Target, Ubiquitin-related modifier 1: MASDTLSLKIEFGGGLELLFSNIRSHKITLPHLVPIDNSMDGTSHVPSSSTPPSATDGDKPIKTKPADVTYLMHYLRDNLLKERAELFMENGTVRPGILVLINDTDWELEGEGEYELKDGDEIVFISTLHGG

Starting binder, a nanobody: QVQLQESGGGLVQAGGSLRLSCAASGTFFIIIIMGWYRQAPGKERELVAGIDRDGGTAYADSVKGRFTISRDNAKNTVYLQMNSLKPEDTAVYYCAVLVRSLLIPGVYRFYWGQGTQVTVSS

Folding the sequences together gives this model.
């Protein structure tokens, strides 16, 4: 039932709204369990909507983990952000100068990208506009 | 806590200008970002312009070249100079600030003004 998904409030600030259709607040739904990294070299991607998470396939088990902020960032990049991804993500994390808040608290105090998302969490991404 | 004092809205003819001001006051915080949002009837609140502590700015495409955001850090005041106003600029304009708490480590808060009406008549 609701245990299979997380309902999250995502907000953008400092100009990041512009990269997300100039909409500040987004309500999104993620699976509670997601595949552990795609194991592909280079960039990681969230699963497409055509391949829901599954415990096993036919030839080998698919390992999963609870969705974390890293999964969320890739989801946002791949599904909501269509342009200028370098202004949001760099080297598998937020671009330097982006502040990330988890329920009003700097994510550095909550485990950063490894923070395990909870239903109802509010995640805020704010660009500081240094150096253009 | 933060208190915001907005001013400068009103009625203006198309092609005219207005200057909005918003002063932030209070203690035990650092202002990180100040900005202006607007909301027209039946639409979502949208960013108009934002400015950070070092003077970096961002503008909505619909206002670039017509609106200028500026900030006086000594007075904790943000300004929006609105030139060449169009009827589609009609909206309630909200001052918004992001602060970092000096009392609770790692905590940030957004504060919003009450909003000021800008009406551009054709």

The site spans a target loop around G14, helix residues E17 and L18, nearby R24, the hydrophobic strand residues L99, L101 and I126, and an acidic loop bearing D104 and D106. The binder meets it with framework residues as well as CDR loops. Numbering is sequential along each chain, and all mutations are in the binder. Every structure and every effect on binding described here is a computed prediction, not a measurement.

What does G106->S + R109->K in CDR3 do to the starting design?

Prediction: Computed binding goes down sharply. Binder G106 forms a backbone hydrogen bond with target D106, and binder R109 a salt bridge with target D104. The mutant has no reliable pose, and the two mutations cannot be judged separately.

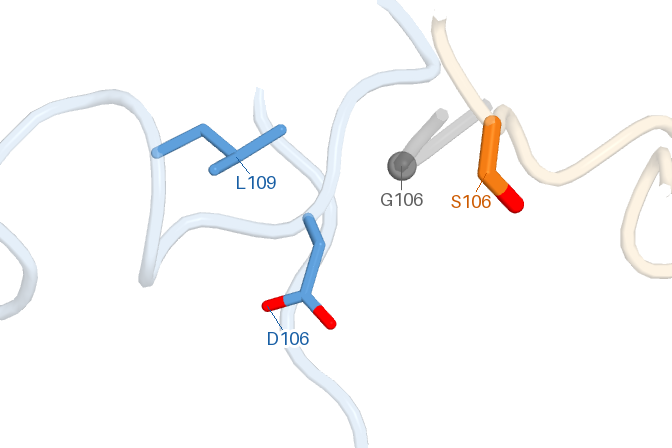
G106->S overlaid on the starting pose near target D106 and L109, with the old side chain in gray, the new in orange and target residues in blue. Only one of the repeated predictions is pictured each time, with dashes for its possible hydrogen bonds; the text goes by what most predictions agree on, which may be fewer bonds.

How does A58->V in CDR2 fare?

Prediction: Predicted affinity is much lower. The alanine only grazes target G14, G15, L18 and L129, and with valine the model cannot place the binder confidently. A branched side chain may fit poorly with its present neighbors.

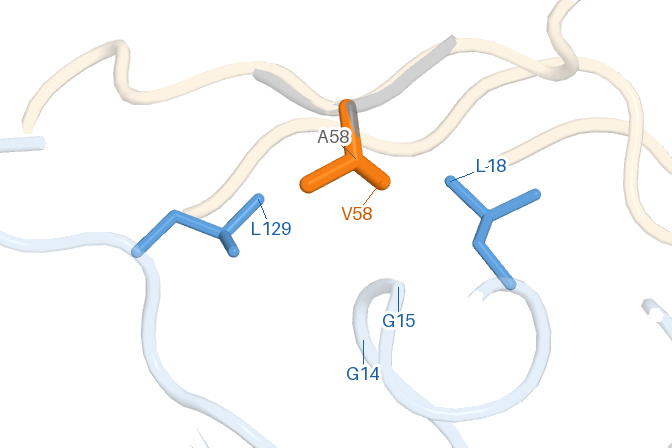
A58->V overlaid on the starting pose, with target G14, G15, L18 and L129.

What about G50->F, also in CDR2?

Prediction: The mutant comes out far behind in the prediction. The glycine makes no consistent target contact, yet phenylalanine leaves the pose uncertain. There may be no room for a ring here.

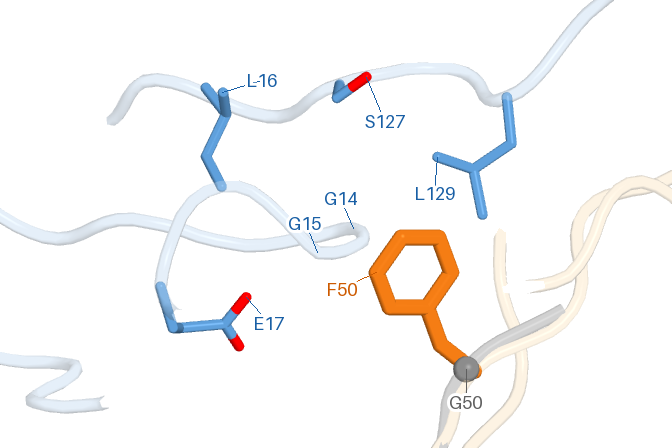
G50->F overlaid on the starting pose, with target G14 through E17, S127 and L129.

What happens with F110->L in CDR3?

Prediction: Predicted binding is greatly reduced. The phenylalanine lies against target R24 and I126, and leucine yields no dependable pose. A flat ring can cover both an arginine and a hydrophobic side chain, which leucine probably does less well.

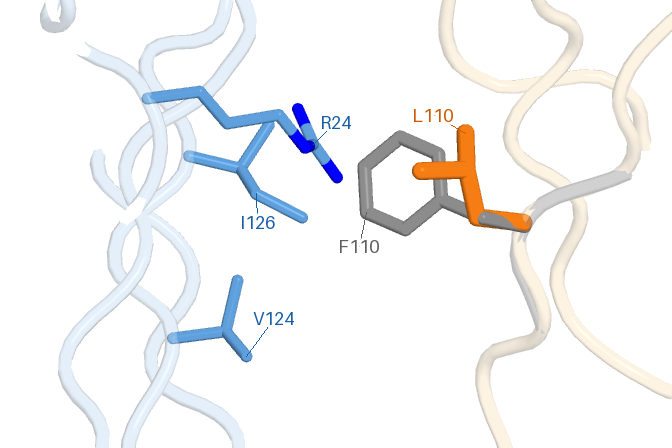
F110->L overlaid on the starting pose, with target R24, V124 and I126.

How does P105->I in CDR3 compare?

Prediction: Predicted affinity is higher, and this mutant becomes the running best. Both residues merely brush target L109, so the contacts do not explain the gain. Removing proline's backbone constraint may let the loop settle differently.

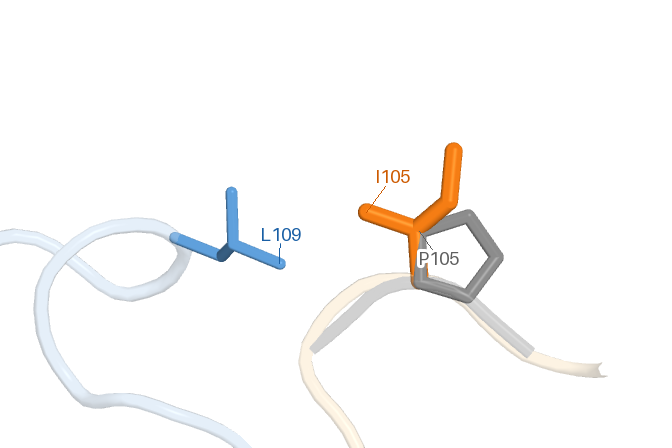
P105->I beside target L109.

With I105 in place, what comes of G106->A + F110->W?

Prediction: Predicted binding is essentially unchanged, and neither mutation is kept. The alanine retains the backbone bond to target D106 and packs against target L109. Tryptophan still covers target R24 and I126 and also reaches G13. Elsewhere, binder I33 and L47 gain packing, and binder D52 trades contact with target L129 for a hydrogen bond to T128. A larger ring appears tolerable, but the added contacts bring no net benefit.

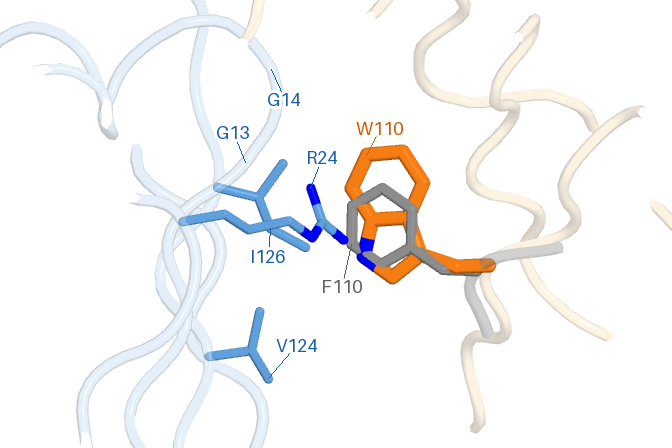
F110->W with target G13, G14, R24, V124 and I126.

What is the effect of G106->K?

Prediction: Computed binding goes down. Lysine preserves the backbone bond, packs against target D106 and L109, and forms a salt bridge with target E108. These contacts look favorable and do not account for the loss. The loop may prefer glycine's backbone freedom.

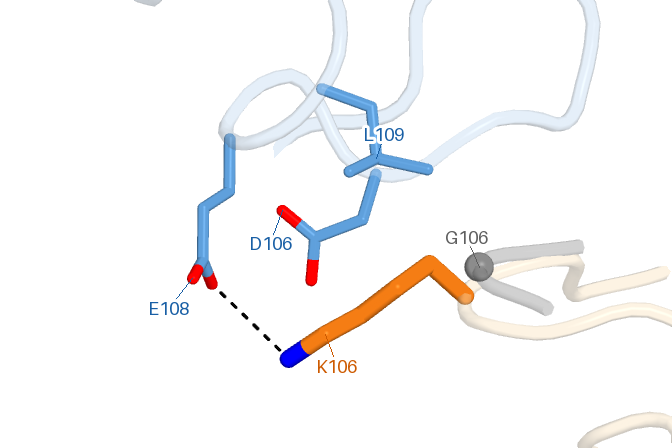
G106->K with target D106, E108 and L109.

Where does T57->A in CDR2 land?

Prediction: It comes out level in the prediction and is not kept. A glancing contact with target L129 gives way to one with H130, while binder I33 gains packing on target T128 and binder D52 on target H130. The threonine side chain seems to contribute little.

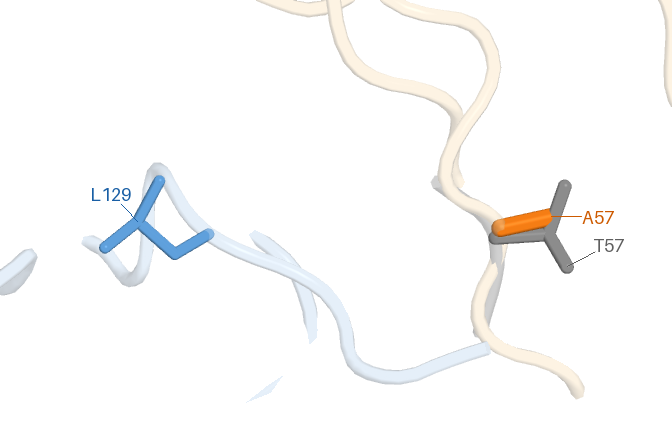
T57->A beside target L129.

And D54->T, in the same loop?

Prediction: This mutant is a poorer predicted binder. The aspartate lightly touches target H130, and threonine lightly touches L129. So small a contact change explains little, though a branched residue might suit the CDR2 turn less well.

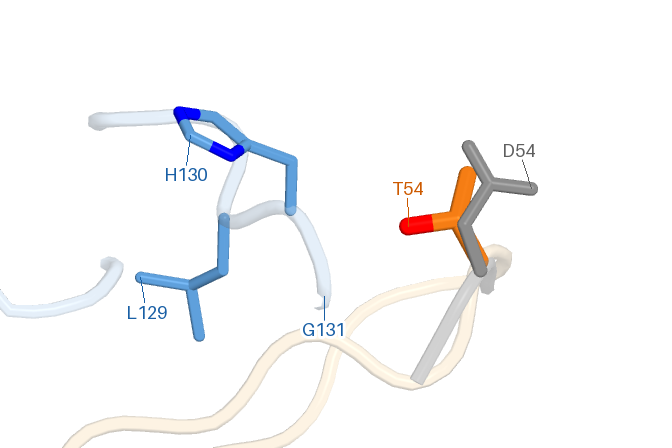
D54->T with target L129, H130 and G131.

What follows from I33->Q + V107->H, in CDR1 and CDR3?

Prediction: Predicted binding is improved, and both join I105 in the running best. The isoleucine only skims target G14 and I126 through T128, whereas glutamine hydrogen bonds to the backbone of target S127 and packs against L129. Histidine turns valine's faint contact with target D104 into packing. Polar side chains plausibly suit both spots, but either mutation could be responsible.

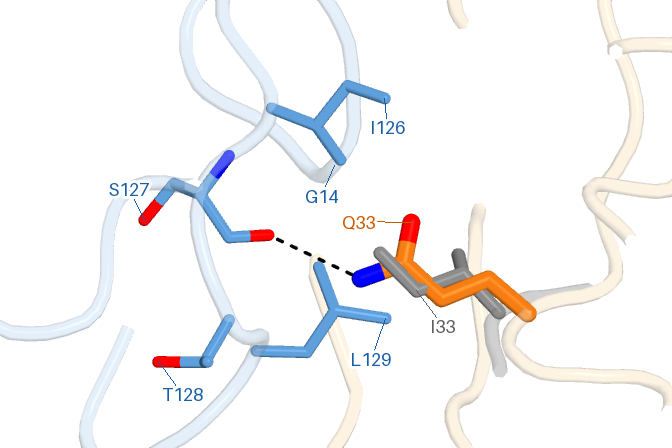
I33->Q with target G14 and I126 through L129.

How does D52->L + A58->V + Y108->L perform, across CDR2 and CDR3?

Prediction: The mutant comes out ahead in the prediction, and all three are carried forward. Binder L52 gives up aspartate's hydrogen bond to the backbone of target L129 but packs across G14, T128, L129 and H130. Binder R53 gains hydrogen bonds to target T128, one between backbones, and binder Q33 now packs there too. Binder L108 loses tyrosine's contact with target L99 while keeping L101 and the backbone bond to D104.

Binder V58 remains barely in contact. It was very costly alone in the starting design, so its effect seems to depend on its surroundings. Closer seating of CDR2 could explain the gain, but no single mutation can be credited.

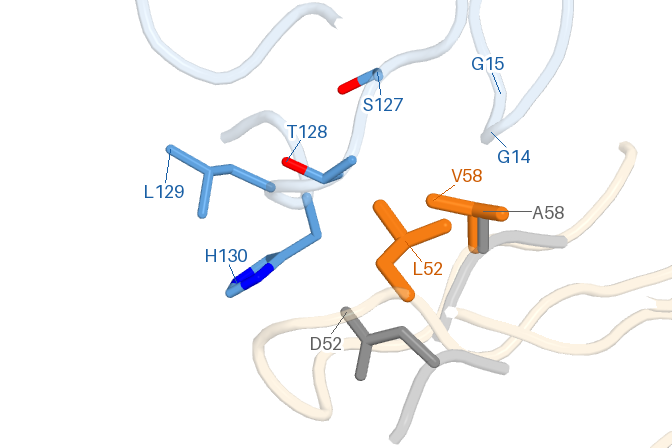
D52->L + A58->V with target G14, G15 and S127 through H130.

What does G106->F do in this background?

Prediction: Predicted affinity is lower. The backbone bond to target D106 survives, and the ring packs against target D106, E108 and L109. As with lysine, more contact accompanies a worse prediction, suggesting that bulk is unwelcome here whatever its charge.

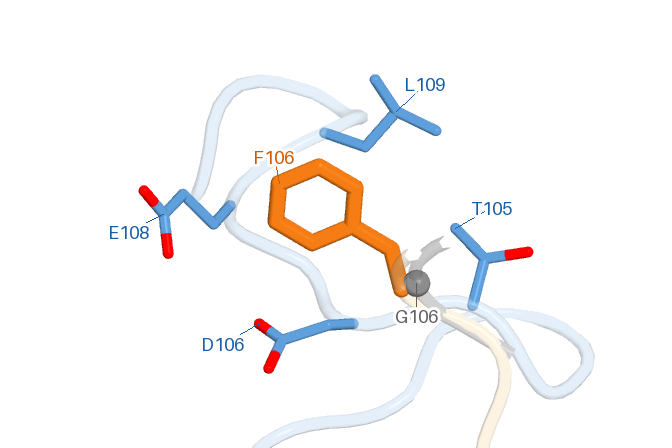
G106->F with target T105, D106, E108 and L109.

What results from Q33->N + H107->Y + F110->D?

Prediction: Computed binding goes down steeply, and no trustworthy pose emerges. Asparagine may be too short for glutamine's bond to target S127, tyrosine changes the ring resting on target D104, and aspartate removes the ring covering target R24 and I126. The last echoes F110->L, although all three could contribute.

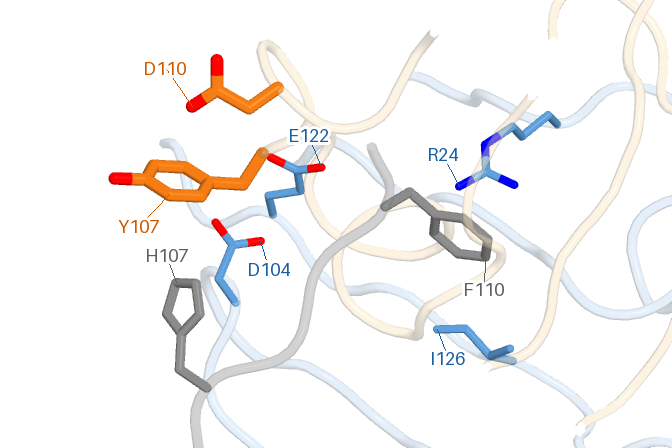
H107->Y + F110->D overlaid on the running best's pose, with target R24, D104, E122 and I126.

How about L108->Y + R109->K?

Prediction: Predicted binding is about the same, so the running best stands. Tyrosine regains target L99, and lysine forms a salt bridge with target D104, against which the arginine was packing. Binder R53 loses a hydrogen bond to target T128. Both positions seem to allow some latitude. That hints that G106->S drove the loss in the first mutant, though the background differs.

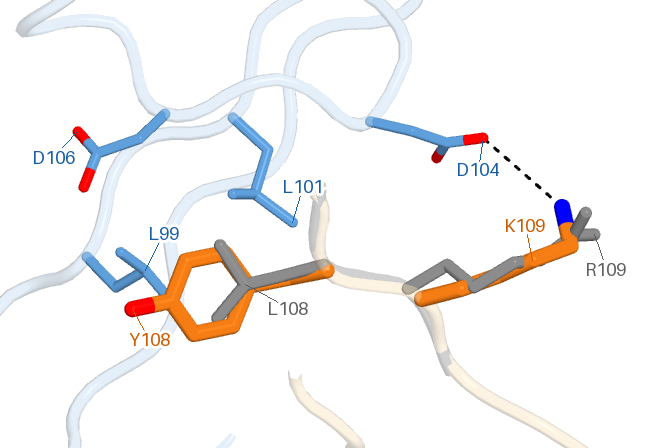
L108->Y + R109->K with target L99, L101, D104 and D106.

What does the model make of F110->I?

Prediction: This is a far poorer predicted binder, with no settled pose. Isoleucine, like leucine, is hydrophobic but lacks a flat face to lay against target R24 and I126. Hydrophobicity alone appears insufficient.

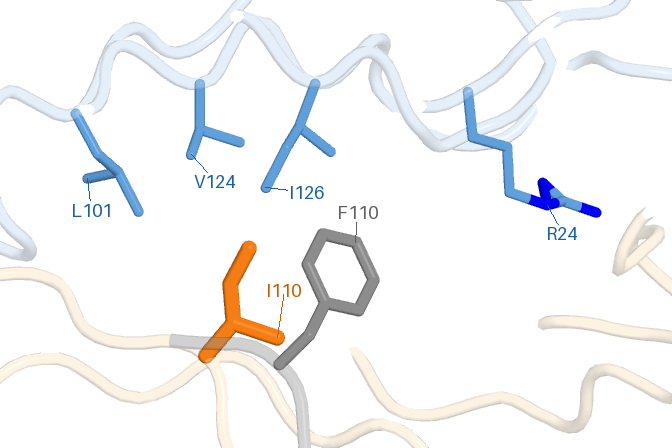
F110->I overlaid on the running best's pose, with target R24, L101, V124 and I126.

What is the outcome of G106->K + F110->E?

Prediction: Predicted binding is reduced, and neither mutation is kept. Lysine again holds the backbone bond and pairs with target E108. Glutamate replaces the ring's packing on target R24 with a salt bridge and still contacts I126, but sits near the like charge of target E11. The salt bridge may help preserve a pose without a ring, given glutamate's longer reach than aspartate. Since G106->K was unfavorable alone, glutamate's own effect is unclear.

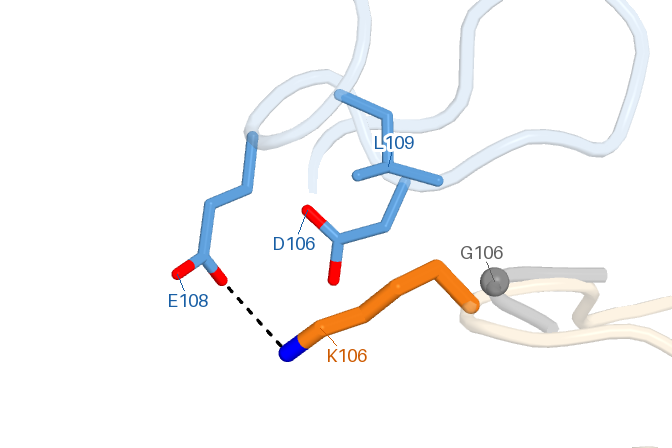
G106->K with target D106, E108 and L109.

The best design overall carries I33->Q + D52->L + A58->V + P105->I + V107->H + Y108->L. Its modelled interface is confident, and its predicted affinity is far higher than that of the starting design.

Final sequence: QVQLQESGGGLVQAGGSLRLSCAASGTFFIIIQMGWYRQAPGKERELVAGILRDGGTVYADSVKGRFTISRDNAKNTVYLQMNSLKPEDTAVYYCAVLVRSLLIIGHLRFYWGQGTQVTVSS

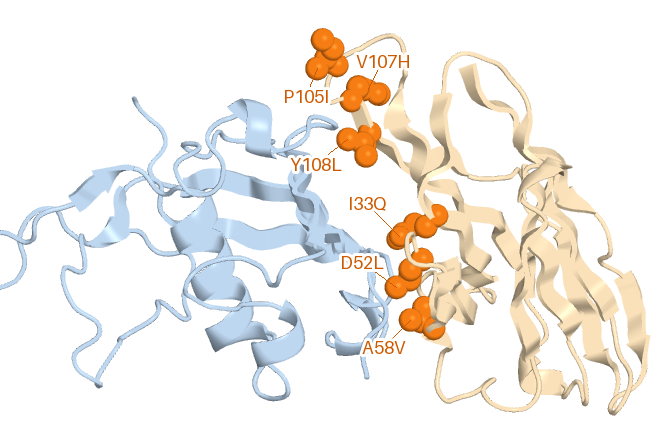
The final complex, with the target in pale blue, the binder in pale orange and side chains that differ from the start as orange spheres.

What do the predictions favor against this target?

They favor an aromatic ring at binder position 110, over target R24 and I126. Around it, binder Y37 hydrogen bonds to target E17 and R24, binder L47 packs on target E17 and L18, and binder L98 and W112 cover target I126 and R24, respectively. These framework and CDR3 supports persist in the final design but were never varied.

Along the target's acidic loop, the favored CDR3 makes backbone bonds from positions 106 and 108. It has isoleucine at 105, glycine at 106, histidine at 107, leucine or tyrosine at 108 against target L101, and a positive side chain at 109 beside target D104. Along target S127 through H130, the best design uses a hydrogen-bonding glutamine at binder position 33, a hydrophobic leucine at 52, and hydrogen bonds from binder R53 and D54. Several of these choices arrived together and are supported only in combination.

The predictions argue against leucine or isoleucine at binder position 110, large side chains at 106, phenylalanine at 50, threonine at 54, and valine at 58 without the accompanying mutations. Extra contacts, even a salt bridge, are not enough by themselves to raise predicted affinity.